Q: The target is prefoldin subunit 5 from Taeniidae: MSGAESVDIATLPLPQIQEIAKQFEQKIQYINASLQQLRMLQGQFASSRDCLKSFNVENKDKSTLIPLTSTLCVPGKLVNPTRVLVDIGTGYFVEMEVEDANKHFTRRIEFIEKQIEKVAPVLAQKTQEHRAIVSVLEAKAKAFMKAQGVKQAS

The starting minibinder is: PSLYEQGMAILAVVVQIWRNLALLKIRLIIGRYRNGEISLEEARREIREVIRAFRERAREFLEEAMG

Folding the sequences together gives this model.
């Protein structure tokens, strides 16, 4: 490199700039898909926690809808309304008090929030870098069109 | 290639990048609707705004670049 000029993105041939932009688009898309998956899982834990509100002694033996997943309920009765089976991972279910299940889901939600917080700055950085690449392309496009003919319809 | 051809190629790339970003935003809105975060009407409104903003930005850019 000679001089202290901007010899980075602005000096590259268009195909190289286009490939770099595509790589950032792919990274941004991947990161956003990962965040969406994390938020979906967080929502499932939140729905499970909300379903625990129906588990109390006043609902013993009442006909009610029993949540099996965040999107599926079945009709049933609550025989032991203060204890639940919770999937703690790997397919193992543990019986626990509703209060403890509430704390479990709250901790899972908080853990996912921390992961999102770690990823959010990376997304912001990649987005800003991509925006800088687009700005270079905008400037080059305007310069080429101006040089070709301000008086033409091109 | 001519300066005109190079300019047109760059214009097309910029608009395509904005279109791809708009599509990504729309996917995120649909995800929020599916997660119950927003209603169907809210999702429709946000998607229309994304499309409108993309079209406005593209029009403004092409007008400025082409004189």

A: All structures and binding effects here are computed estimates, untested by experiment.

Q: In the model, does the binder replacement E63R tighten or loosen the complex?

A: It tightens it, so this mutant becomes the incumbent. Neither side chain at this second-helix position steadily touches the target. Elsewhere, binder N35 gains a hydrogen bond to the backbone of target Q36, while binder I17 loses target V134. Any benefit seems indirect.

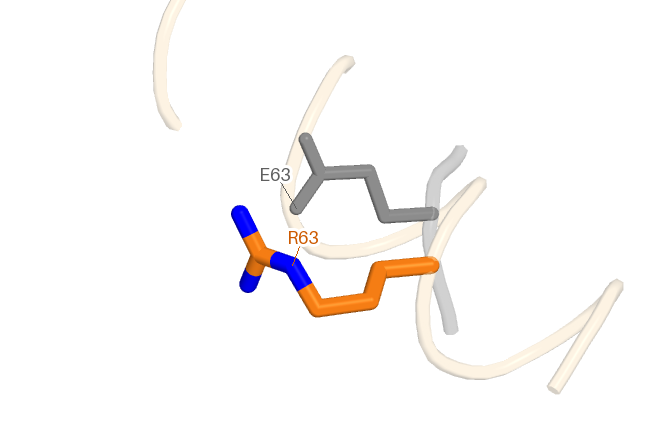
E63R, with no target residue near enough to draw; close-ups show old side chains in gray, new ones in orange and target residues in blue. Dashes in these pictures mark polar contacts in a single prediction; the text goes by what most predictions agree on, which may be fewer bonds.

Q: How would E37Q change the interaction?

A: It likely wouldn't change it, and the incumbent stays. Both versions of this loop residue only graze target R39, so the negative charge appears dispensable. Binder N35 loses its new hydrogen bond without evident cost.

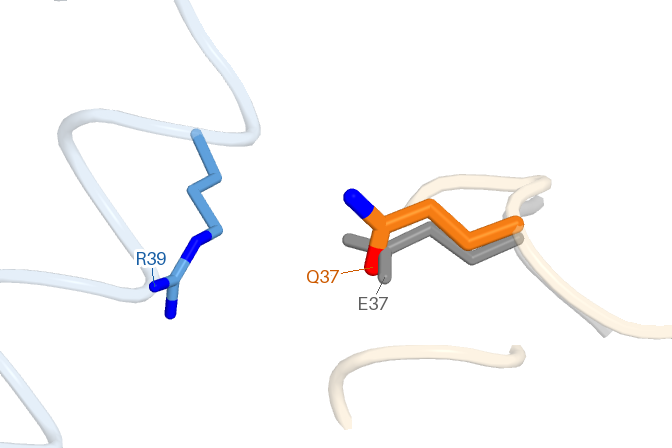
E37Q beside target R39.

Q: Does binding get worse or better with W18I plus E64D?

A: Far worse, by prediction, and the pair is dropped. Binder W18, in the first helix, rests against target E138 and hydrogen-bonds to it, while E64, in the second, forms a salt bridge with target K142. The mutant has no reliable pose. Isoleucine lacks the ring's hydrogen-bond donor and aspartate has less reach, so either could be responsible.

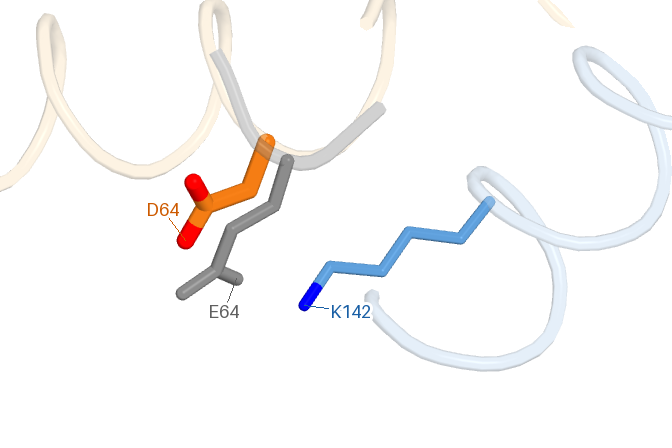
E64D beside target K142.

Q: Do R27N and M66W together tighten or loosen the modelled complex?

A: They loosen it greatly, and neither is kept. Binder R27 hydrogen-bonds to target Q29, and M66, near the binder's end, lies against target M145. The mutant cannot be placed with confidence. Shortening one side chain or enlarging the other might explain that.

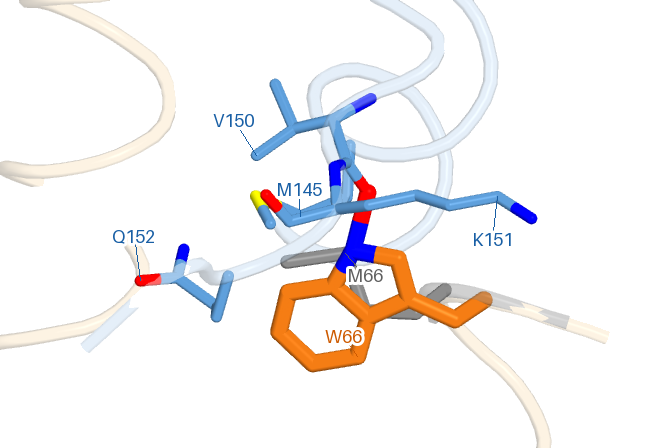
M66W with target M145, V150, K151 and Q152.

Q: What would L24M do to the interaction?

A: It is predicted to strengthen it greatly, giving a new incumbent. This first-helix position trades contact with target Q29 for contact with target E25. A flexible, unbranched side chain may fit this largely polar patch better, though the swap hardly explains so large a gain.

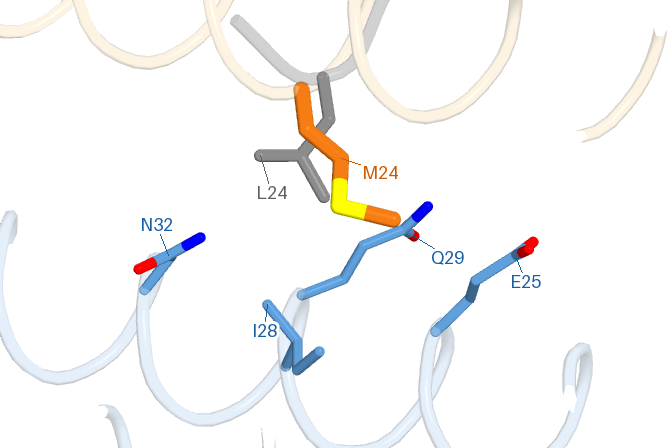
L24M among target E25, I28, Q29 and N32.

Q: Is binding worse or better with L3P and Q6M?

A: Worse, most likely, so both are discarded. Near the start of the first helix, binder L3 covers target F144 and A147, whereas proline meets Q148 instead. Position 6 touches F144 either way, and binder I17 regains target V134. Losing leucine's hydrophobic cover is a plausible cause, but the replacements are not separated.

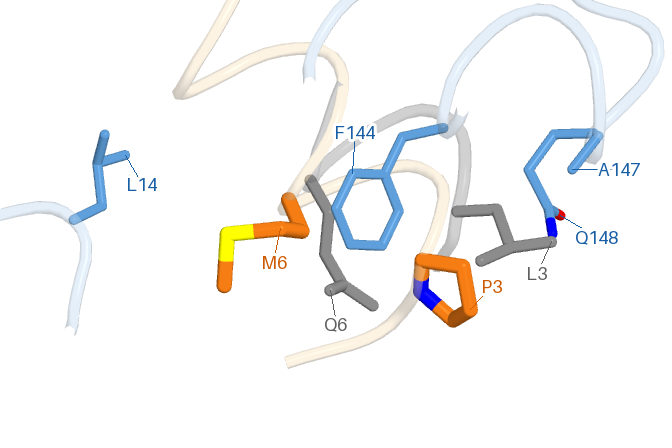
L3P and Q6M with target L14, F144, A147 and Q148.

Q: In the model, does L21K tighten or loosen the complex?

A: It loosens it, and leucine stays. Binder L21, midway along the first helix, sits against target H130, while lysine finds no lasting partner. Other contacts rearrange, including binder M24 moving from target E25 to I28. A hydrophobic side chain probably suits the histidine ring better than a charged one.

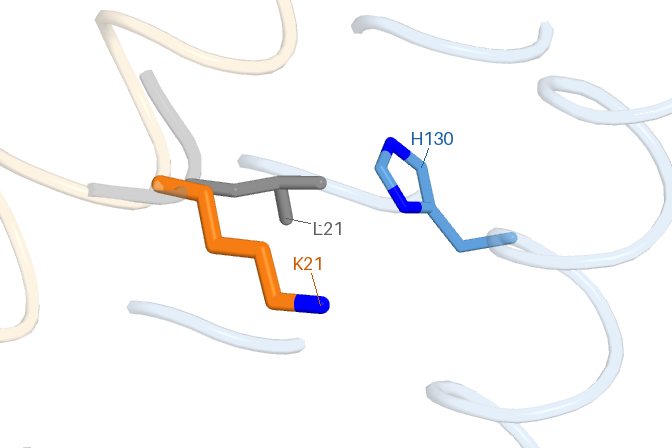
L21K beside target H130.

Q: How would L11F with N20I alter the interaction?

A: The prediction is a much weaker one, so the incumbent holds. In the first helix, binder L11 only brushes target A141, and N20 hydrogen-bonds to target E25. No dependable pose emerges for the mutant. Isoleucine cannot make that side-chain bond, though the new ring could also contribute.

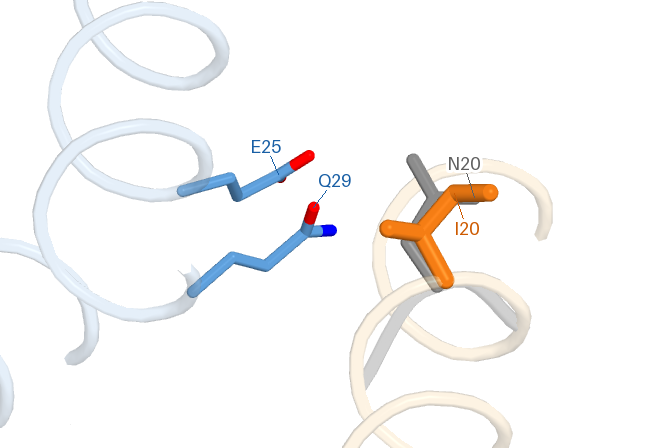
N20I laid onto the earlier pose, with target E25 and Q29.

Q: Does binding get worse or better with L11Y alone?

A: Most likely neither, and it is not adopted. Tyrosine reaches target M145, where leucine only skimmed A141. A ring evidently can fit here, which casts suspicion on N20I in the previous mutant without proving its role.

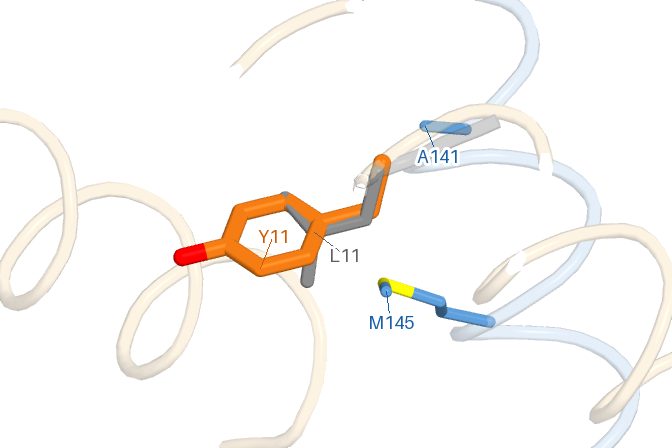
L11Y with target A141 and M145.

Q: Do Y4H and E37A tighten or loosen the computed complex?

A: They loosen it and are set aside. Histidine keeps tyrosine's contact with target Q148 and adds a hydrogen bond, while alanine loses the loop's faint touch on target R39. The binder shifts, and its N35 loses the bond to target Q36. Neither replacement can be singled out, but an added hydrogen bond is no guarantee of improvement.

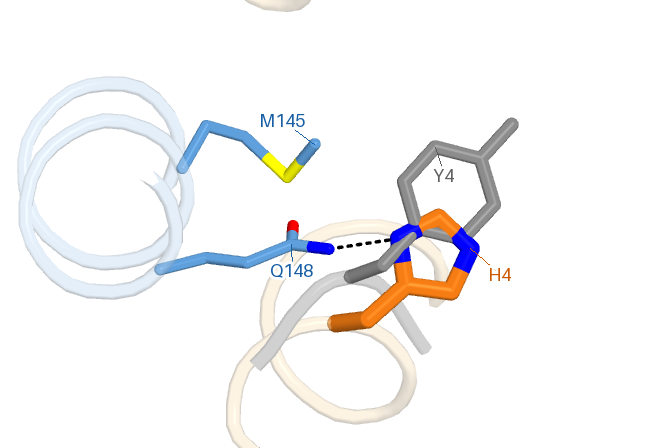
Y4H with target M145 and Q148.

Q: How would L28F change the interaction?

A: It would weaken it in the model, so leucine remains. Late in the first helix, binder L28 nestles against target N32 and Q36, with a backbone hydrogen bond to Q36. Phenylalanine retains only N32, perhaps because its rigid ring cannot settle between the two.

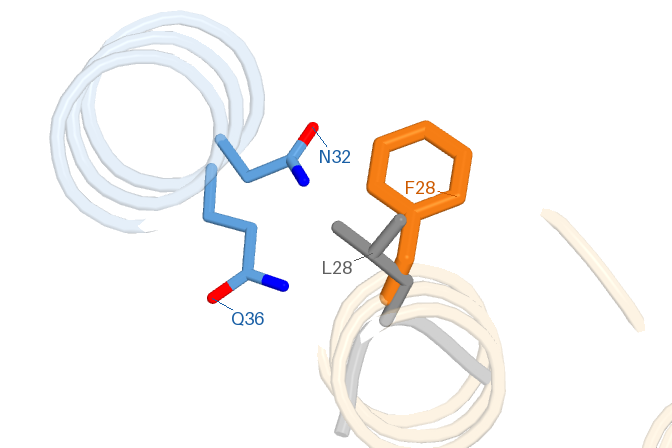
L28F with target N32 and Q36.

Q: Is binding worse or better with G7V?

A: Much worse, the model suggests, and glycine stays. Binder G7 lightly touches target A141, F144 and M145, and with valine there is no trustworthy pose. The helices probably approach too closely here to admit a branched side chain.

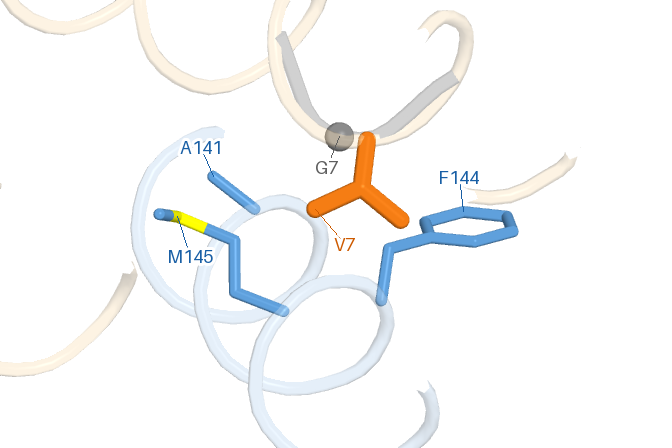
G7V laid onto the earlier pose, with target A141, F144 and M145.

Q: Does N20P tighten or loosen the modelled complex?

A: It loosens it sharply and is rejected. The hydrogen bond to target E25 disappears, and the binder adopts a different pose in which proline has no steady contact. Proline can disrupt a helix, but like isoleucine it also lacks a donor for E25, a possible common cause.

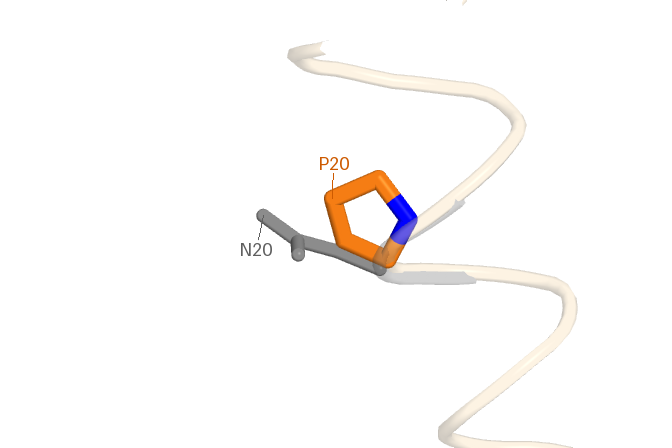
N20P with the old binder laid onto the new pose and no target residue near enough to draw.

Q: What would W18S do to the interaction?

A: It is expected to weaken it greatly, so tryptophan stays. Serine loses both the packing and the hydrogen bond with target E138, although binder M24 picks up target I28. Tryptophan seems to supply bulk and a well-placed donor together, which fits the earlier mutant containing W18I.

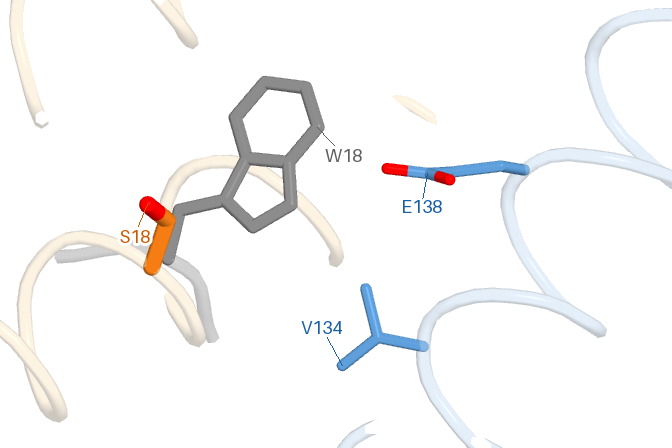
W18S with target V134 and E138.

Q: Does binding get worse or better with R27T?

A: Far worse, most likely, and the incumbent is unchanged. Here binder R27 only brushes target Q29; threonine brushes Q36 instead, and binder N35 loses its bond to that residue. Such slight contacts do not explain the size of the drop. Arginine may help the helix itself, since threonine and asparagine both favor helices less.

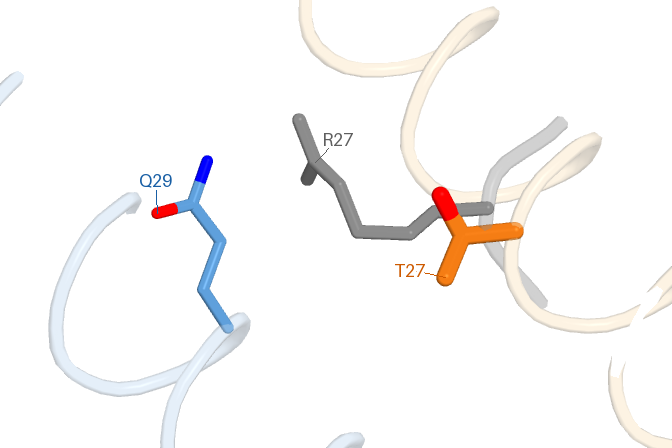
R27T beside target Q29.

Q: In the model, do I10Y and M24E tighten or loosen the complex?

A: They tighten it, and the incumbent takes both. Binder Y10 touches the same target residues as isoleucine: L14, L137, K140, A141 and F144. Binder E24 leaves target E25 to lie against Q29 and hydrogen-bond to N32. Binder Y4 and I17 gain target M145 and V134, respectively, while N35 loses its hydrogen bond. The ring may fill its mostly hydrophobic patch more fully, and glutamate may suit the amides, but neither can claim the credit alone.

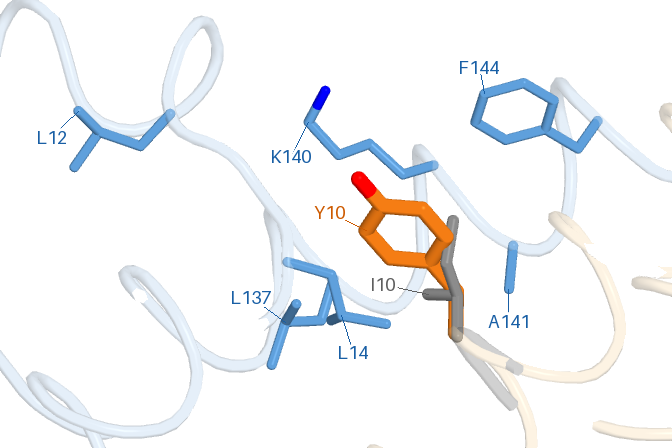
I10Y among target L12, L14, L137, K140, A141 and F144.

Q: How would M66L change the interaction?

A: It likely wouldn't, so methionine stays. Leucine only grazes target M145, which methionine contacts more fully, suggesting that this second-helix contact has some slack.

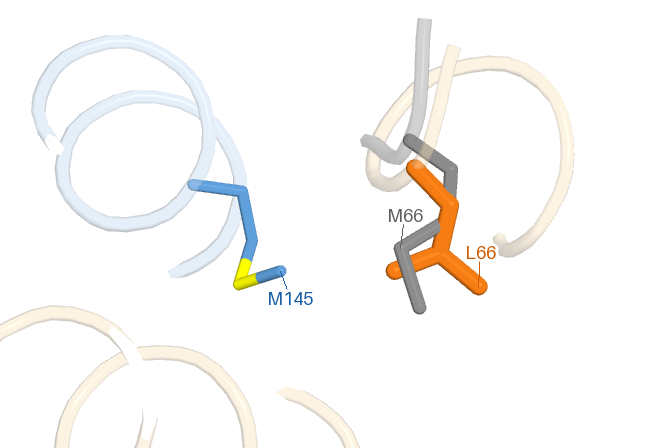
M66L beside target M145.

Q: Which design is best overall?

A: The one carrying E63R, I10Y and L24E, predicted to bind far better than the start, with a confidently modelled interface: PSLYEQGMAYLAVVVQIWRNLALEKIRLIIGRYRNGEISLEEARREIREVIRAFRERAREFLREAMG

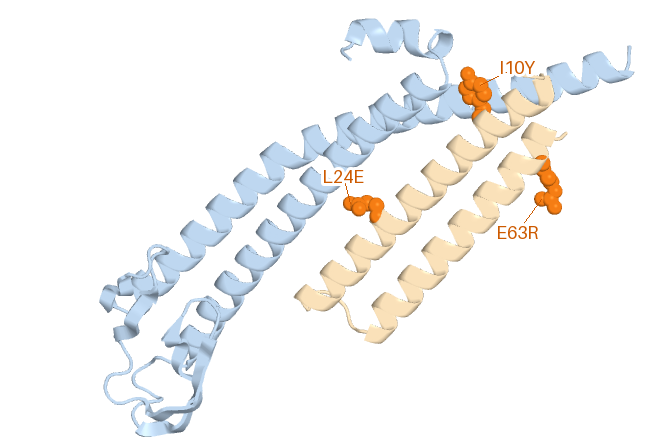
The whole final complex, with the target pale blue, the binder pale orange and side chains that differ from the start as orange spheres.

Q: What does this target want from a binder?

A: The predictions favor a long helix with hydrophobic side chains at 3 and 10 around target F144, and glycine at 7 where space looks tight. Along that helix they favor tryptophan at 18 for target E138, asparagine at 20 for E25, and leucines at 21 for H130 and at 28 for N32 and Q36. Position 24 appears to suit a flexible, unbranched side chain, and 27 favors arginine.

The second helix adds salt bridges, from binder R57 to target E138 and from E64 to K142, though their worth is not isolated. Arginine at 63 is favored without direct contact, while 11, 37 and 66 tolerate some variation.

The predictions argue against branching at 7, shrinking 18 or 27, proline or loss of the donor at 20, lysine at 21 and phenylalanine at 28.